# Mutating a nanobody against a RelE/ParE toxin

Let's begin with a phenylalanine. It sits on a helix of our target, a type II toxin-antitoxin system RelE/ParE family toxin from Opitutaceae, and offers its greasy ring to a binder. Every structure and outcome here comes from computation, and none has been measured at the bench.

Here is the target: MTGKPVVALAIVSEDVQNAYDYFSARLPEGGDRFLDRYFETTDRIAINPWSYPVKFDDYHRALIPRSDFAIYYFQEKTRSVVVAVIHARRNPRLILNLARGRR

And here is our starting nanobody: QVQLVESGGGLVQPGGSLRLSCAASGFLLVLFQNYWVRQAPGKGPEWLSHMEVHSDNTKYTDSVKGRFTISRDNAKNTLYLQMNSLKPDDTAVYYCVARADYDGGLEYWGQGTQVTVSS

Modelled complex:
Amino acid sequence: MTGKPVVALAIVSEDVQNAYDYFSARLPEGGDRFLDRYFETTDRIAINPWSYPVKFDDYHRALIPRSDFAIYYFQEKTRSVVVAVIHARRNPRLILNLARGRR
Amino acid sequence: QVQLVESGGGLVQPGGSLRLSCAASGFLLVLFQNYWVRQAPGKGPEWLSHMEVHSDNTKYTDSVKGRFTISRDNAKNTLYLQMNSLKPDDTAVYYCVARADYDGGLEYWGQGTQVTVSS
């Protein structure tokens, strides 16, 4: 294993569901394409969690290609933990408060 | 609302086959650890098979390895258990389970489907 496994907080399943539903409502197979990009991004985090910059505290932000959504995650010793998947243009202070409240 | 609904159980002769289905609604199965669990009368639950979040990785208990195959169709949001070479000892209620992969605190269970293997 050349990196760290990625896991997600239970609440993140709702974040991903919301984005999935958003794209499904707008494009044929839009939700499935979003999921592909989401998992491609988590795979890149798993390979090297330092590939994406820390934005606040110990939270990294990884932009999901062609979606306007971002993955926010922090590192533990043996794994990376996704704390939120939300629109990238959201107020940074609100994102920080959300991430802290979930942890 | 979150729901898991199993189907495909029934009465089958020894050596026969069944395919169980577990349809999920309200959430995406691929974001969770997915399991098949069975409970025979008077016994504790047996965790038979496991499919990881976003992975082809599968695991099986020794009692079913080589006979049972877990699979997931992400487009239909449905988990399957193909059961071959069925034995009377396989008689049980079979449950579909989805678990969050961090902390392990969130589990969803279906209502179960009865499988009876008898002559």

We number straight along each chain, without an antibody scheme. That phenylalanine is the target's F39. The binder's CDR1 lies across its helix and the one carrying S13, Q17 and Y20, while CDR3 reaches the strand at target V7 and A8. Mutations are always in the binder, and each mutant is built from, and compared with, the best design so far.

## 1. L28Y/S55G

The predicted effect of L28Y/S55G is stronger binding. In CDR1, L28 touches target Q17, Y20 and L35, with a backbone hydrogen bond to Q17. Tyrosine moves that bond to S13 and covers S13, V16, Q17 and Y20. The binder's L31 also gains target V12 and Y38. Position 55, in CDR2, makes no lasting contact either way, so I suspect the tyrosine, but we keep both.

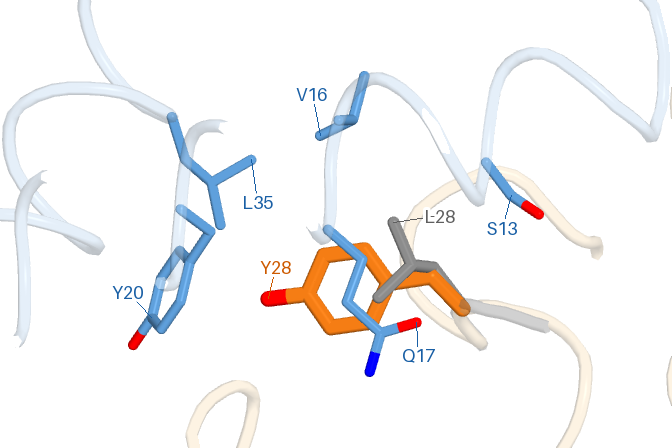
L28Y near S13, V16, Q17, Y20 and L35, with the old binder overlaid on the new pose: old side chain gray, new orange, target residues blue. Dashes in these pictures mark polar contacts in a single prediction; the text follows the consensus of the predictions, so the two can differ.

## 2. Y28T/V53D

The Y28T/V53D mutant is expected to bind far less avidly, and it has no reliable pose. Threonine gives up the ring against the target's helix, while aspartate puts a charge where CDR2's V53 meets target F39. Either could be costly.

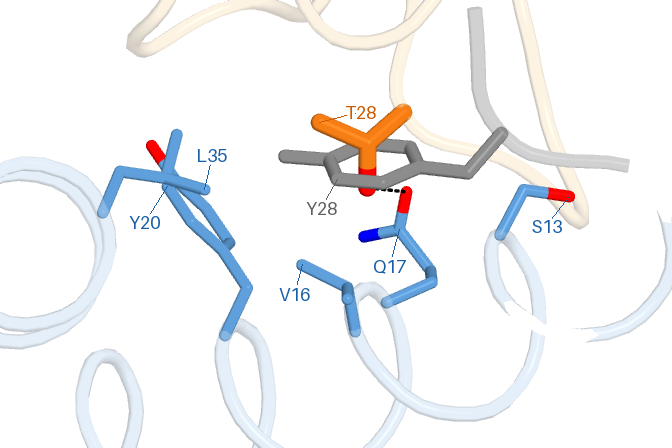
Y28T beside target S13, V16, Q17, Y20 and L35.

## 3. Y28L/R99I

Carrying Y28L/R99I, the binder is predicted to attach much less firmly. Leucine returns to target Q17, Y20 and L35, and the binder's L31 loses V12 and Y38. That suggests residue 28 sets how CDR1 sits, though R99I in CDR3 could contribute without any steady contact of its own.

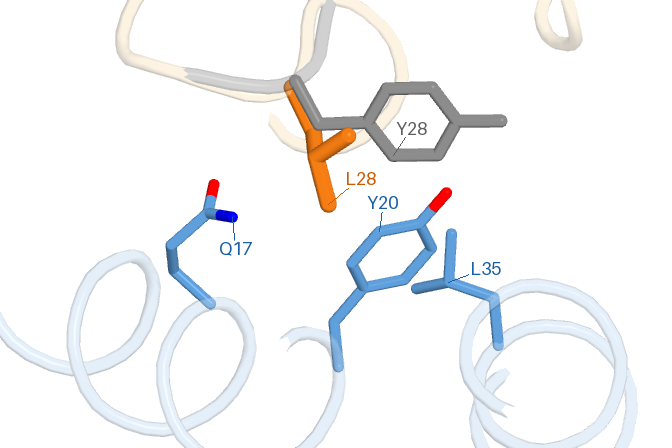
Y28L near target Q17, Y20 and L35, with the old binder overlaid on the new pose.

## 4. D101N

With D101N, the modelled complex appears far less stable. D101, in CDR3, rests against target V7. Asparagine is nearly the same shape but neutral, and the pose becomes uncertain. Perhaps the charge matters, though that contact doesn't explain why.

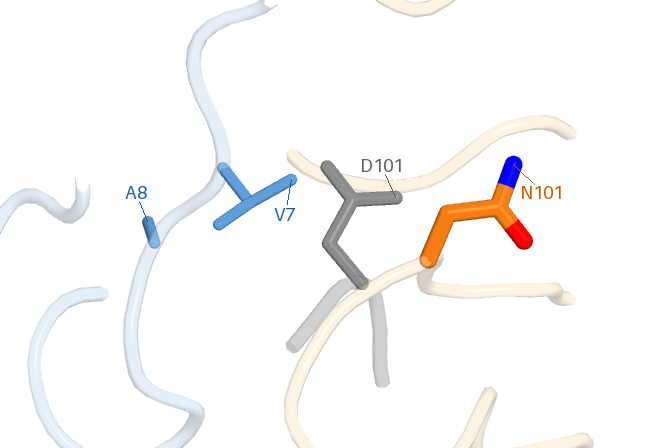
D101N beside target V7 and A8.

## 5. D101M

Predicted affinity following D101M falls sharply, again without a dependable pose. A greasy methionine might seem a natural neighbour for target V7, so aspartate may do something else, such as shaping its own loop.

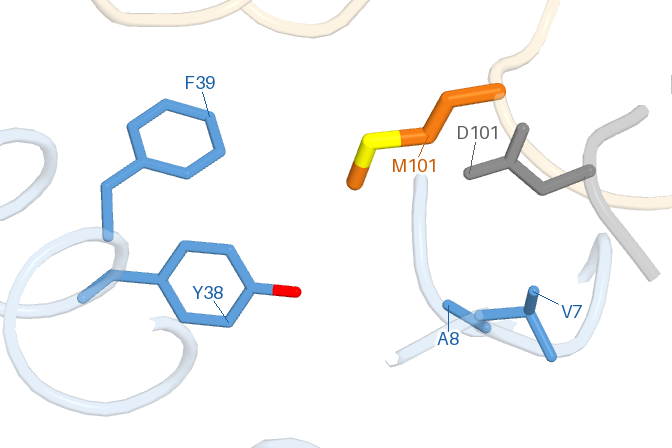
D101M with target V7, A8, Y38 and F39.

## 6. F27H

F27H is expected to strengthen binding. This CDR1 phenylalanine only grazes target S13 and Q17, and the more polar histidine only grazes S13. The contacts don't account for the gain, but we carry H27 forward.

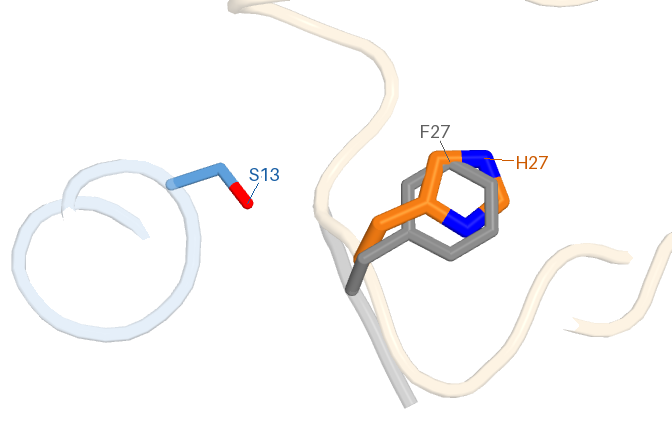
F27H beside target S13.

## 7. Y28T/F32K

The Y28T/F32K mutant is predicted to bind much more weakly, and cannot be placed with confidence. CDR1 loses two rings: Y28 along the target's helix, and F32 against target A10 and S13. Lysine probably suits that small, uncharged patch poorly, but we can't divide the blame.

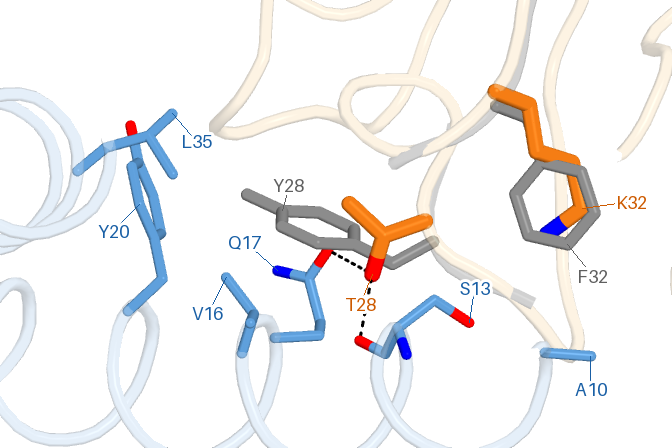
Y28T/F32K with target A10, S13, V16, Q17, Y20 and L35.

## 8. V30I

With V30I, the binder is predicted to hold on more firmly. Here is a single added carbon in CDR1. Valine touches target L35 and F39, whereas isoleucine lies against S13, V16, Q17, Y20 and L35, plausibly filling the space between the helices better.

The binder's Y28 shifts toward target E14, giving up V16 and its bond to S13. New backbone hydrogen bonds link framework N74 to target Q17, and CDR3's Y102 to target A8. We keep I30.

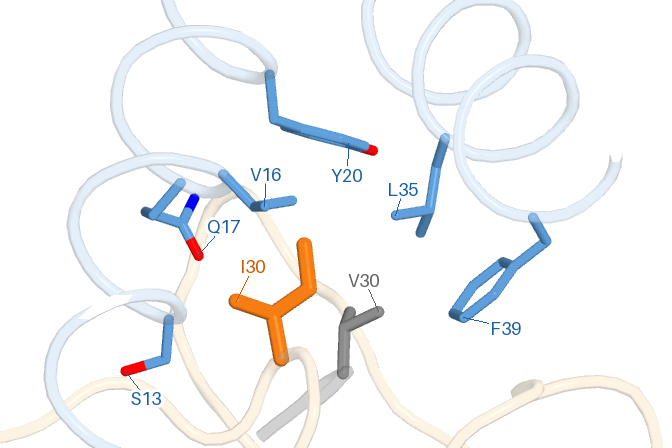
V30I among target S13, V16, Q17, Y20, L35 and F39.

## 9. Y28L/Y102W

Carrying Y28L/Y102W, the computed complex looks much less stable. Tryptophan still covers target V7, L9, R79 and V81, but loses Y102's hydrogen bonds to A8, E76 and R79. Meanwhile the binder moves: L28 takes up target Y20 and L35, and I30 leaves S13, V16 and Q17. Either loop could be responsible.

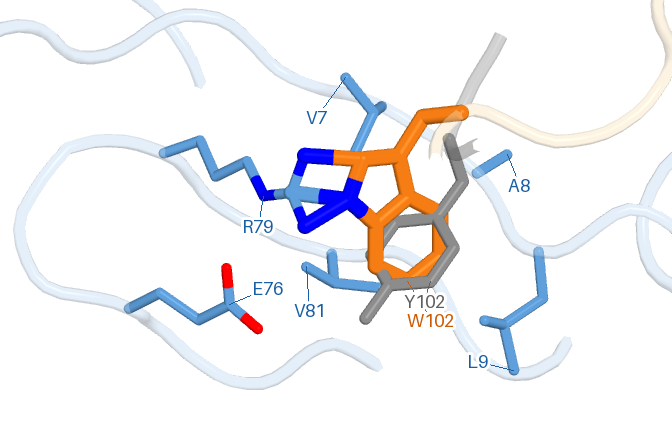
Y102W with target V7, A8, L9, E76, R79 and V81.

## 10. Y28K/V53I

Modelled affinity after Y28K/V53I drops steeply. Yet lysine reaches target S13, E14 and Q17, as tyrosine does, and I53 still meets target F39. The binder's F32 loses target A10, and Y102 loses its bond to A8. Perhaps a flexible chain braces the interface less well than a ring, or isoleucine crowds it.

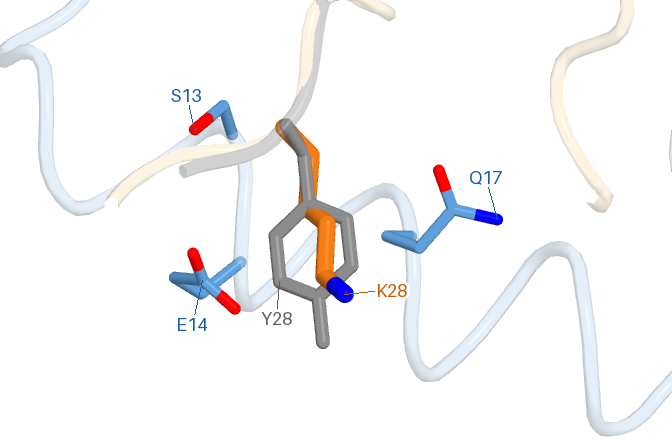
Y28K beside target S13, E14 and Q17.

## 11. H27F/Y102T

The predicted result of H27F/Y102T is tighter binding. Neither residue at 27 holds a contact here. At 102, threonine gives up target E76, R79 and V81 but sits against V7, A8 and L9, hydrogen bonding to A8's backbone. The binder's D103 now touches target A10 and bonds to its backbone. A smaller residue may let CDR3 settle along the strand, although it isn't tested alone. Both mutations stay.

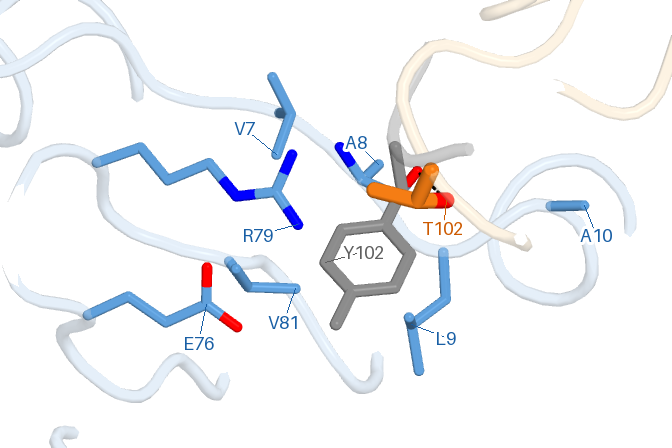
Y102T with target V7, A8, L9, A10, E76, R79 and V81.

## 12. Y28L/T102Y

The Y28L/T102Y mutant is expected to bind far less avidly. Y102 recovers target E76, R79 and V81, but the pose slides. Once again L28 occupies target Y20 and L35, and I30 trades S13, V16 and Q17 for F39. I infer that leucine competes for I30's space, though undoing T102 may also cost something.

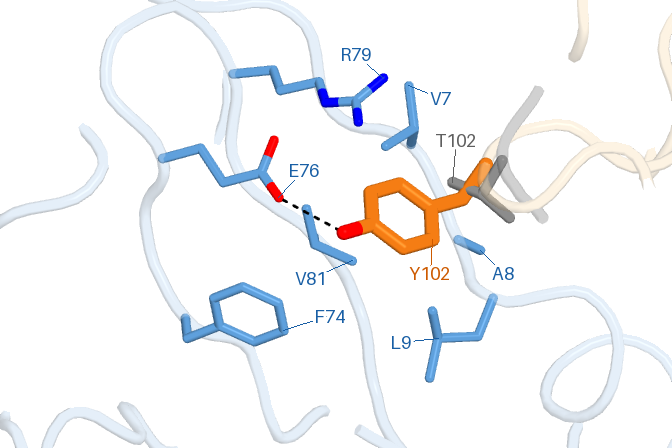
T102Y with target V7, A8, L9, E76, R79 and V81.

## 13. Y28D/L31P

Carrying Y28D/L31P, the binder is predicted to attach far less firmly, and no trustworthy pose emerges. Aspartate brings a negative charge toward target E14. Proline constrains the CDR1 backbone and removes the leucine that spans target V12, S13, V16, Y38 and F39. Either might be enough.

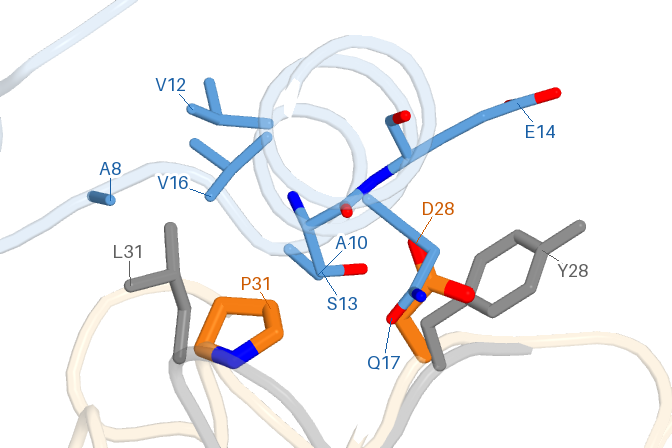
Y28D/L31P overlaid on the earlier design's pose, near target V12, S13, E14, V16 and Q17.

## 14. Y28L/I30L

With Y28L/I30L, the predicted complex is much less stable, and the binder is displaced. L28 goes back to target Y20 and L35, leaving L30 with only F39. The binder's L31 loses target V12 and Y38, and N74 loses its bond to Q17. We have seen similar shifts with L28 before, so we can't single out the different branching at 30.

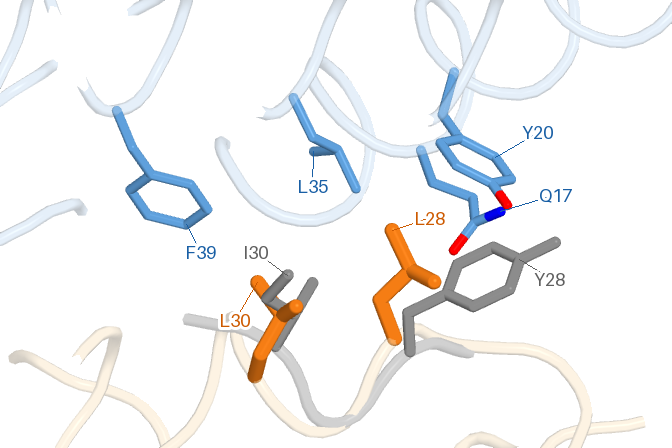
Y28L/I30L near target Q17, Y20, L35 and F39, with the old binder overlaid on the new pose.

## 15. T102D

Computed affinity following T102D decreases greatly, with the pose left in doubt. Threonine has a methyl group to offer target V7, A8 and L9. Aspartate brings a charge to that nonpolar stretch, between the binder's own D101 and D103. Evidently small size isn't enough.

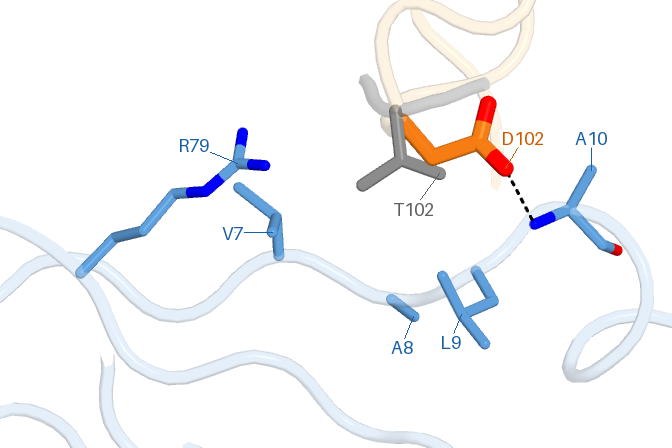
T102D with target V7, A8, L9, A10 and R79.

## 16. L31V

The expected effect of L31V is weaker binding. Valine keeps target S13, V16, Y38 and F39 but no longer reaches V12, so leucine's length probably matters. The binder's D56 also comes near target D36, where like charges may repel.

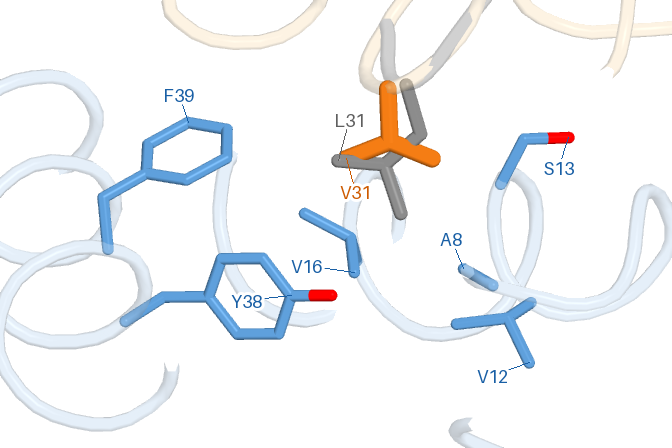
L31V among target V12, S13, V16, Y38 and F39.

## 17. Y28K/V53P

The Y28K/V53P mutant is expected to bind much less well, and its placement is unresolved. Lysine again replaces the ring beside target S13, E14 and Q17, while proline may distort CDR2 where it meets target F39. We can't separate the two.

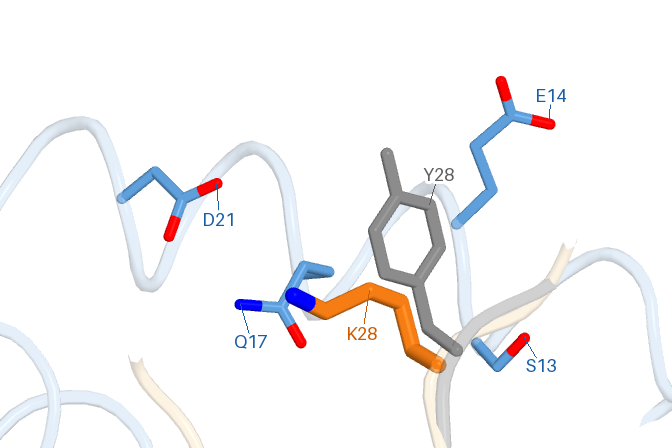
Y28K overlaid on the earlier design's pose, near target S13, E14, Q17 and D21.

## What this target wants

Our best design is mutant 11, carrying L28Y/V30I/S55G/Y102T. It is predicted to bind far better than the start, with a confidently modelled interface.

Here is its sequence: QVQLVESGGGLVQPGGSLRLSCAASGFYLILFQNYWVRQAPGKGPEWLSHMEVHGDNTKYTDSVKGRFTISRDNAKNTLYLQMNSLKPDDTAVYYCVARADTDGGLEYWGQGTQVTVSS

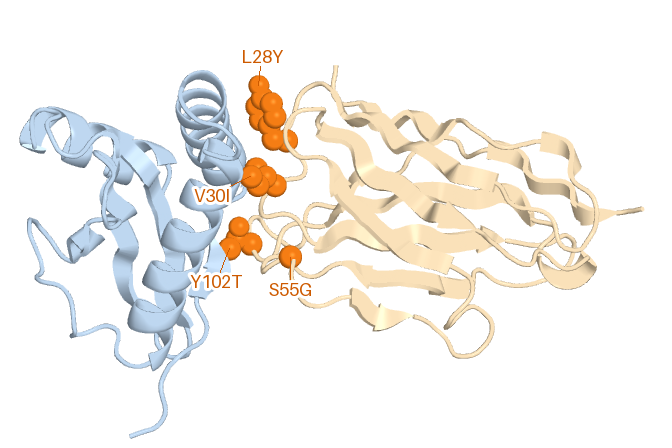
The final complex, with the target pale blue, the binder pale orange and side chains that differ from the start as orange spheres.

Against the target's helices, the predictions favor an aromatic and hydrophobic CDR1: Y28 beside target S13, E14 and Q17, I30 between V16, Y20 and L35, and L31 reaching V12, Y38 and F39. The binder's F32 covers target A10, and V53 and H54 meet our opening phenylalanine. Along the target's strand, they favor aspartate at 101 and a small, neutral threonine at 102, with T102 and D103 bonding to the target backbone at A8 and A10.

They disfavor shortening L31, neutralizing D101 and putting an acid at 102. Be wary, too, of replacing Y28, or placing charges or prolines against the hydrophobic surface, remembering that those mutations at 28, 31, 32 and 53 are only seen in pairs.